A tryptophan set among hydrophobic helix side chains marked the site on the target, a chemoreceptor zinc-binding domain-containing protein from Pseudomonadota. The binder was an antibody Fv. Every structure and effect on binding described here came from computation, not experiment.

Target sequence: MNFLEIISAHVRWKQRLLDYIADSSEKLDPALVGADDHCKLGKWIYGEGQAYAGLPHFEKVRAEHANFHKHAAAVVTFVNLGDHATAQQVLNGEYAKTSNSLKREIIVLAQEVGATPEP

Starting Fv: VH: EVQLVESGGGLVQPGGSLRLSCAASGFTFSGSFMNWVRQAPGKGLEWVGEIKTSYYGGTTHYAESVKGRFTISRDDSKNSLYLQMNSLKTEDTAVYYCARLASPFSFRPTDQYYFAPWGQGTTVTVSS VL: DIVMTQTPLSLSVTPGQPASISCKSSQSVKDIDVGIDLNWVLQKPGQSPQRLIYELSKRDSGVPDRFSGSGSGTDFTLKISRVEAEDVGVYYCMQDYDGYTFGQGTKLEIK

Predicted structure:
Amino acid sequence: MNFLEIISAHVRWKQRLLDYIADSSEKLDPALVGADDHCKLGKWIYGEGQAYAGLPHFEKVRAEHANFHKHAAAVVTFVNLGDHATAQQVLNGEYAKTSNSLKREIIVLAQEVGATPEP
Amino acid sequence: EVQLVESGGGLVQPGGSLRLSCAASGFTFSGSFMNWVRQAPGKGLEWVGEIKTSYYGGTTHYAESVKGRFTISRDDSKNSLYLQMNSLKTEDTAVYYCARLASPFSFRPTDQYYFAPWGQGTTVTVSS
Amino acid sequence: DIVMTQTPLSLSVTPGQPASISCKSSQSVKDIDVGIDLNWVLQKPGQSPQRLIYELSKRDSGVPDRFSGSGSGTDFTLKISRVEAEDVGVYYCMQDYDGYTFGQGTKLEIK
Repeated sequence: MNFLEIISAHVRWKQRLLDYIADSSEKLDPALVGADDHCKLGKWIYGEGQAYAGLPHFEKVRAEHANFHKHAAAVVTFVNLGDHATAQQVLNGEYAKTSNSLKREIIVLAQEVGATPEP
Repeated sequence: EVQLVESGGGLVQPGGSLRLSCAASGFTFSGSFMNWVRQAPGKGLEWVGEIKTSYYGGTTHYAESVKGRFTISRDDSKNSLYLQMNSLKTEDTAVYYCARLASPFSFRPTDQYYFAPWGQGTTVTVSS
Repeated sequence: DIVMTQTPLSLSVTPGQPASISCKSSQSVKDIDVGIDLNWVLQKPGQSPQRLIYELSKRDSGVPDRFSGSGSGTDFTLKISRVEAEDVGVYYCMQDYDGYTFGQGTKLEIK
């Protein structure tokens, strides 16, 4: 997976959460959704990506990615509790804000990685 | 070339202990989540457990069938993965593989996907 | 735990004919980053397992294009467009969404 695929996957997550608000018959687990180390980007951040931990935007991507999962899990939690109004507020509020910030930071980090000499 | 080589298998009695090793080369071992997978004679593959990188404190996850009896550890300075097996049962009889199961990922546009290397396996026989 | 159920458990195919193996997960294996965390692994006779397909449909390095993965929801399929003698072995689906779980395996044999 490359950085364009990561951005595309995060764009699609808004629709997945909207679909879950509309139909939660197959329950999602907020703990799995909220974990920032089970997805491919998270596995890279906490794995091989550590070779780039000194780059200016590495920590920003890690932090925004963790927040992205936190807010996605909050949407799922509120849907599971039957509070669809709050779920929608999170999706349109903190989730959307974090999602946009994360995309910008991923682009910047990808540029920083591309400028780093390969070993 | 990417290589994983398991060792330490053997014959052991029920209730006994055994320690398996896996030597890694040809990839960034310290940045990789590493796994043990086993295969009982004539049976399918069964995941045993995973160890994360030192950034995550080397946290481990285990299949329910081995939890509390098996311990995964790693030594990044030696590119080595370990499986300590205690309180062994006859149902632990299997070929044990070390493997890198995670899907490939890279920020570099020109990076190649990694092989998902598996070792050749080491045989553990638990028998009275 | 996510249970992976394969069908059929064994299959005999005339060389040059297609083969199809189904896998069903007990719950969704969609991941935030990659879509679907489904993989296919082949174990040839007397050999260690090897990955064929990752992220639903992506072929691993060196895997022939006669292998294809597809699916939606919780239902997944591995197809081999023309089976060759070297394709003999046991095929496993594997999820890597939450931990790792293998299907029971499908033994492919040549008639």

Numbering runs sequentially along each chain, without an antibody scheme. Binder residues are marked heavy or light, and all others belong to the target. Each variant was built on the parent, the best design up to that point.

With heavy Tyr55His/Arg100Leu and light Asp33Gln in the binder, predicted affinity fell. In the parent, heavy Tyr55 lay against Tyr46 and Gln50, heavy Arg100 formed a salt bridge with Glu48, and light Asp33 hydrogen-bonded to the Lys40 backbone. Leucine could not keep that bridge, but the variant had no reliable structure, and no single substitution could be blamed.

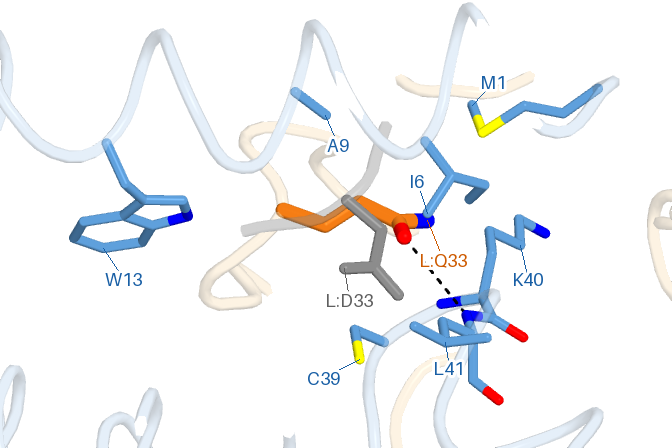
Light Asp33Gln near Cys39 and Lys40, with the old side chain gray, the new one orange and target residues blue. Dashes in these pictures mark polar contacts in a single prediction; the text goes by what most predictions agree on, which may be fewer bonds.

With heavy Phe107Gln, the modelled hold on the target loosened. The phenylalanine, in CDR-H3, had occupied a hydrophobic pocket lined by Phe3, Leu41, Trp44, Ile106, Leu109, Ala110 and Val113. A polar amide probably suited that lining poorly, though its placement was uncertain.

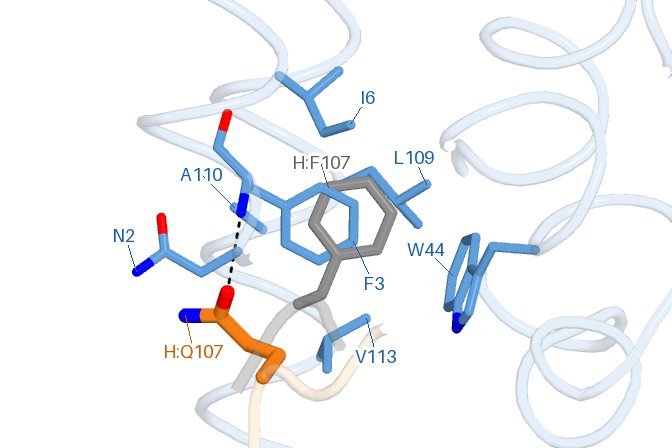
Heavy Phe107Gln with Phe3, Trp44, Leu109 and Val113.

With heavy Phe105Ile/Arg108Asn, the binder was predicted to grip worse. Heavy Phe105 had rested on Met1, Ile6, Lys40, Leu41 and Trp44, while heavy Arg108 reached Glu118 and the backbone of Val113 and Thr116. The smaller replacements may have fallen short of these partners, but the complex could not be modelled with confidence.

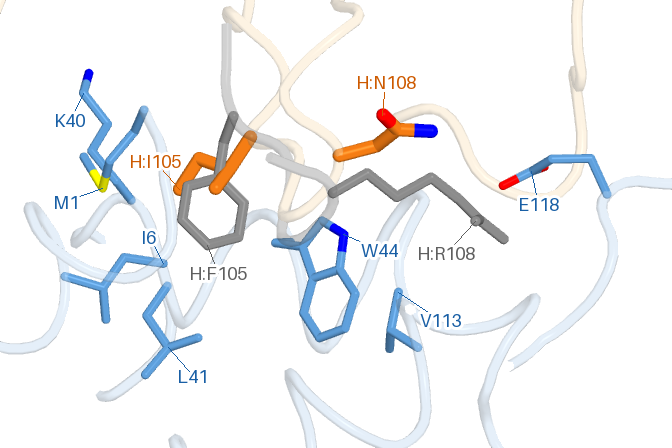
Heavy Phe105Ile/Arg108Asn with Ile6, Trp44, Val113 and Glu118.

Versus the parent, the variant with heavy Gly31Arg and light Asp98Ser was predicted to be by far the stronger binder, and it became the new parent. The glycine, in CDR-H1, had offered a backbone hydrogen bond to Glu48, whereas arginine lay across Gly47, Glu48, Gln50 and Ala51. Light Ser98 settled against Leu32, which the aspartate had only grazed. The wider helix coverage plausibly helped, although neither substitution was tested alone.

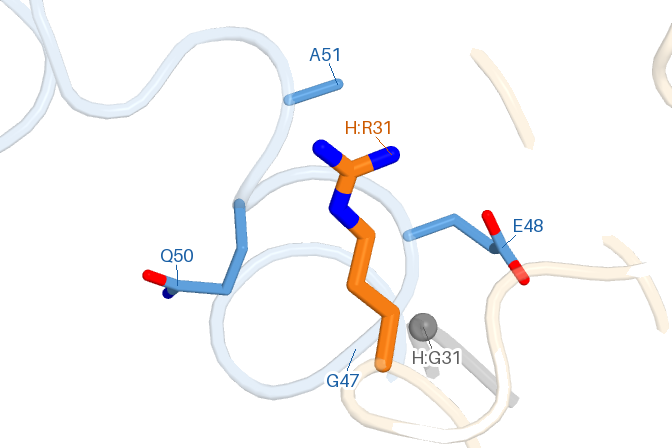
Heavy Gly31Arg with Gly47, Glu48, Gln50 and Ala51.

Heavy Tyr56Val, in CDR-H2, strengthened computed binding and was carried forward. Valine stayed against Asp37 and Tyr46 but gave up the tyrosine's hydrogen bond to Asp37. These local contacts did not explain the gain, which may have involved shifts elsewhere, including a new hydrogen bond from light Asp33 to His65.

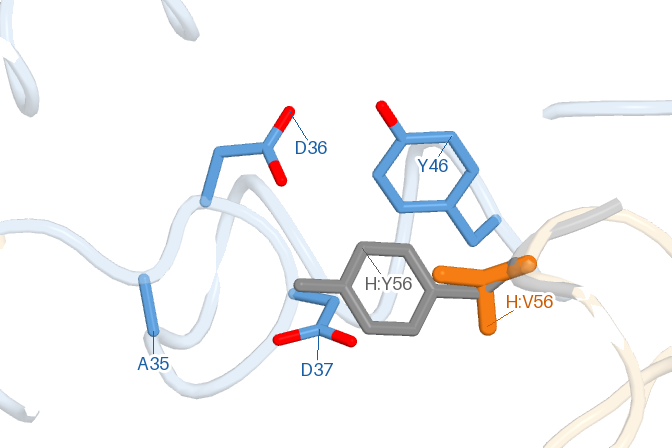
Heavy Tyr56Val with Asp37 and Tyr46.

When light Gly35Thr went into CDR-L1, predicted affinity held, and the parent was kept. The glycine had made no consistent contact, and threonine merely brushed Met1 and Lys40. Added packing by light Ile32 may have been offset by contacts lost on the heavy chain.

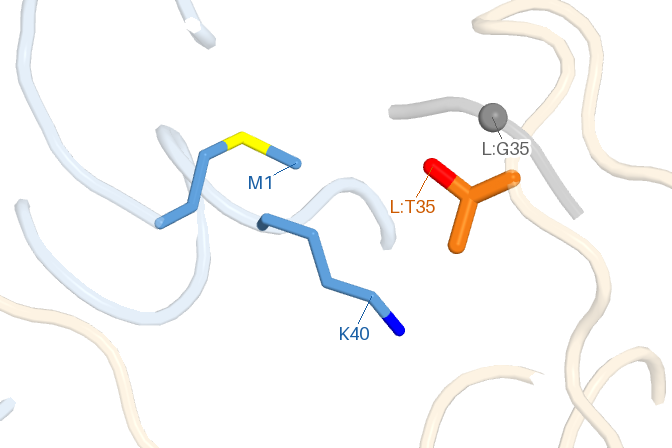
Light Gly35Thr with Met1 and Lys40.

With heavy Arg108His and light Lys30Gln, the modelled hold was essentially unchanged, and neither was retained. Histidine hydrogen-bonded to Glu118 in place of the arginine's bonds to Tyr52 and the backbone of Val113 and Thr116. Light Gln30 kept the lysine's packing and backbone hydrogen bond with Arg16, neither of which required a charge.

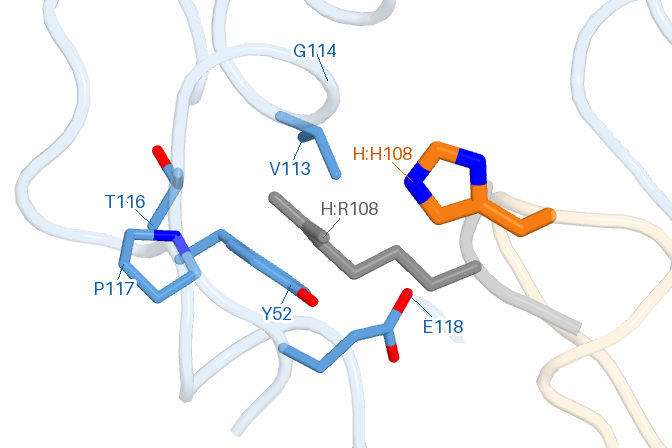
Heavy Arg108His with Tyr52, Val113, Thr116 and Glu118.

With light Ile32Met, the binder was expected to grip about the same, so the parent stood. Both side chains lay against Trp13, but the flexible methionine exchanged Cys39, Phe68 and His69 for Arg16 and Leu17, apparently an even trade.

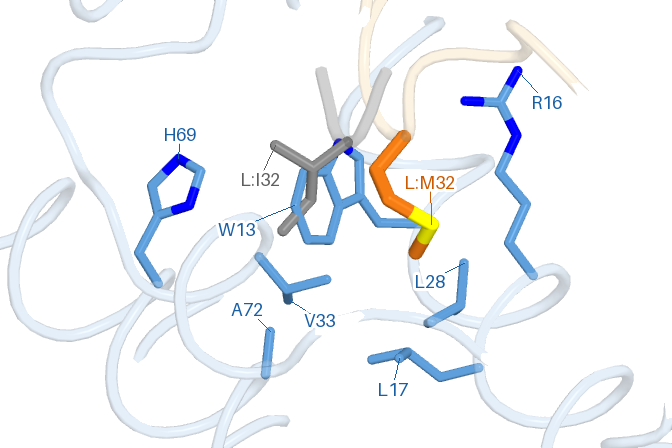
Light Ile32Met with Trp13, Arg16 and Leu17.

The light Ile32Phe variant was predicted to bind about as well as the parent and was not adopted. The ring touched Trp13 and His69, and the backbone hydrogen bond to Trp13 persisted. This position seemed to accept hydrophobic side chains of several shapes.

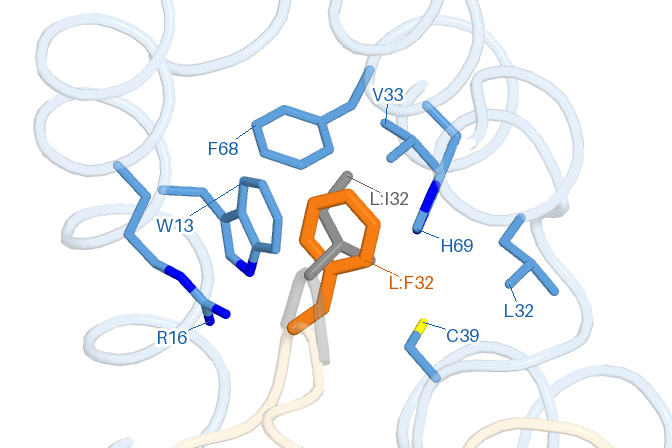
Light Ile32Phe with Trp13, Phe68 and His69.

Heavy Arg108Leu left computed binding about as it was, and arginine stayed. Leucine lost the arginine's hydrogen bonds but nestled against Phe3, Ala110 and Val113. Nonpolar contact at the pocket's edge probably made up for the polar bonds.

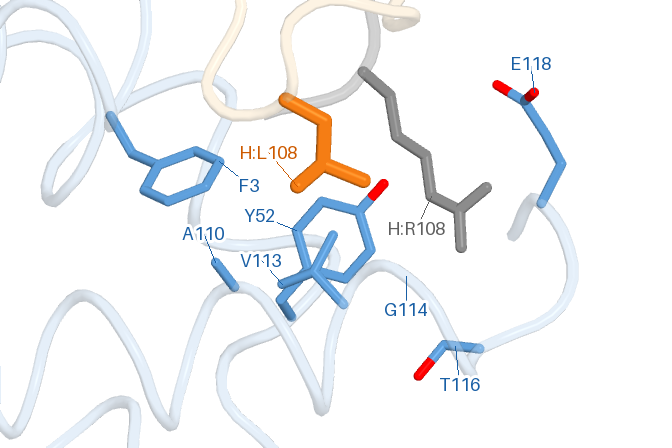
Heavy Arg108Leu with Phe3, Ala110, Val113 and Glu118.

When heavy Phe105Trp and light Gly35Thr/Ser98Asp were introduced, predicted affinity rose, giving a new parent. Tryptophan kept the contacts with Ile6, Lys40, Leu41 and Trp44, exchanged Met1 for Asn2, and added a hydrogen bond to Glu5 that a phenyl ring could not donate. Light Thr35 now hydrogen-bonded to Lys40, and light 98, back to aspartate, remained on Leu32. Since the threonine had been neutral alone, the tryptophan or the combination was a plausible source of the gain.

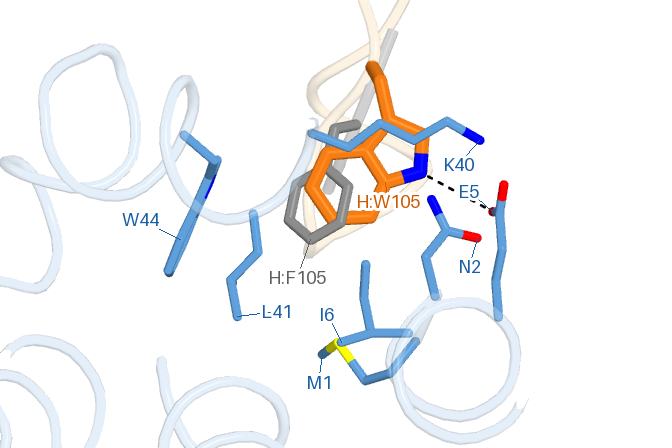
Heavy Phe105Trp with Glu5, Ile6, Lys40 and Trp44.

With heavy Arg31Glu/Pro109Ser and light Asp96Asn, the predicted hold slackened. Glutamate no longer reached Gln50 or Ala51 and brought a negative charge near Glu48. Serine lost most of the proline's contact with Met1 and Asn2, while light 96 stayed at the fringe of His38 and Lys43. Either heavy substitution could have contributed, as could the loss of the bond from light Thr35 to Lys40.

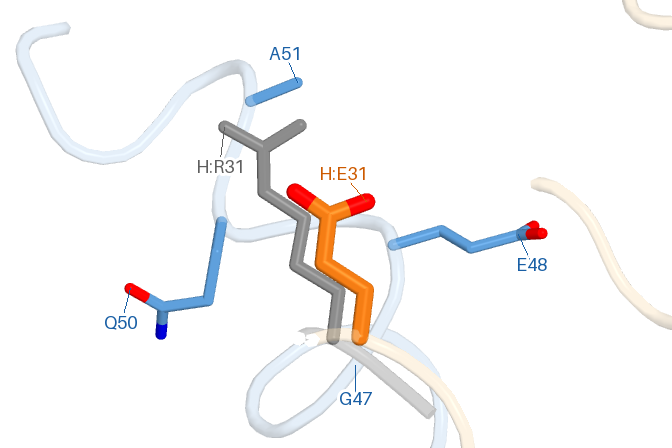
Heavy Arg31Glu with Gly47, Glu48, Gln50 and Ala51.

With heavy Arg31Tyr, the modelled grip was about the same, and the parent remained. Tyrosine covered Gly47, Glu48, Gln50 and Ala51 as arginine had, suggesting that reach mattered more here than positive charge.

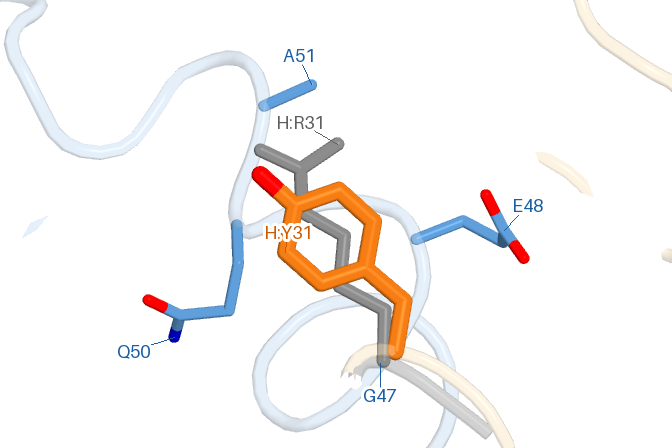
Heavy Arg31Tyr beside Gly47, Glu48, Gln50 and Ala51.

Against the parent, the variant with heavy Phe33Val/Tyr55Glu and light Glu55Ile was predicted to be much the weaker binder. Valine lost the phenylalanine's contact with Tyr46. Heavy Glu55 still met Tyr46 and Gln50, but with a carboxylate in place of a ring, and light Ile55 touched Lys40 without the former salt bridge. Stripping two aromatics from around Tyr46 may have been costly, though heavy Trp105 also lost its bond to Glu5 and the effects could not be separated.

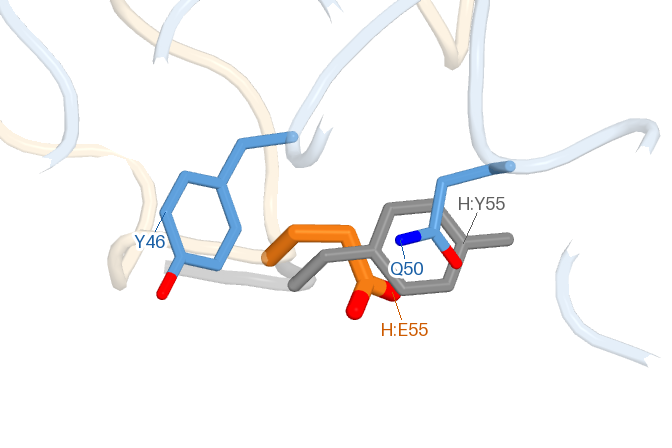
Heavy Tyr55Glu with Tyr46 and Gln50.

Heavy Phe107Gln/Pro109Ser with light Asp33Leu weakened computed binding. Glutamine stayed by Asn2 and Phe3, bonding to the Phe3 backbone but leaving the rest of the hydrophobic pocket untouched. Serine let go of Met1 and Asn2, while light Leu33 kept Trp13 and added Ala9. Because heavy Phe107Gln had also fared worse alone, the vacated pocket was the likeliest cause.

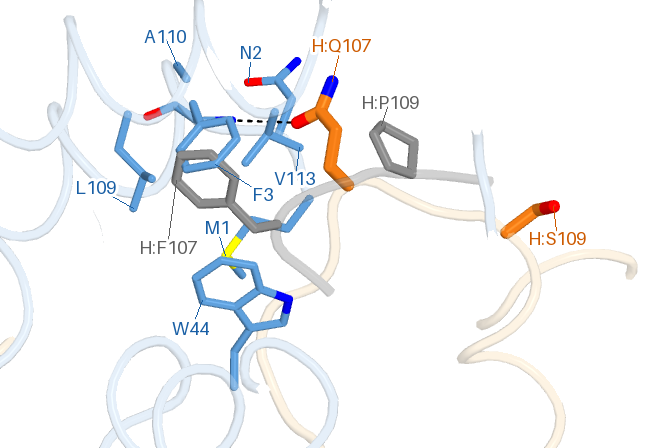
Heavy Phe107Gln/Pro109Ser with Met1, Asn2, Phe3 and Trp44.

The best design carried heavy Gly31Arg/Tyr56Val/Phe105Trp and light Gly35Thr, and was predicted to bind far better than the start.

Final Fv: VH: EVQLVESGGGLVQPGGSLRLSCAASGFTFSRSFMNWVRQAPGKGLEWVGEIKTSYVGGTTHYAESVKGRFTISRDDSKNSLYLQMNSLKTEDTAVYYCARLASPWSFRPTDQYYFAPWGQGTTVTVSS VL: DIVMTQTPLSLSVTPGQPASISCKSSQSVKDIDVTIDLNWVLQKPGQSPQRLIYELSKRDSGVPDRFSGSGSGTDFTLKISRVEAEDVGVYYCMQDYDGYTFGQGTKLEIK

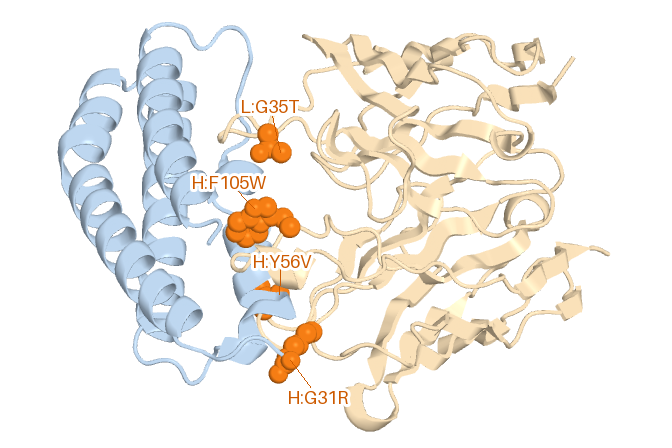
The final complex, with the target pale blue, the binder pale orange and side chains that differ from the start as orange spheres.

Overall, the predictions favored an aromatic CDR-H3 around Trp44, with phenylalanine at heavy 107 in the hydrophobic pocket and tryptophan at heavy 105 within reach of Glu5. They also favored a large side chain, arginine or tyrosine, at heavy 31, and valine over tyrosine at heavy 56. Heavy 108 tolerated histidine and leucine, and light 32 accepted each hydrophobic residue tried. On the weaker evidence of combined substitutions, they favored keeping aromatics at heavy 33 and 55 against Tyr46, proline at heavy 109, and the salt bridges from heavy Arg100 to Glu48 and light Glu55 to Lys40, while avoiding an acid at heavy 31. The clearest thing to avoid was a polar side chain such as glutamine at heavy 107.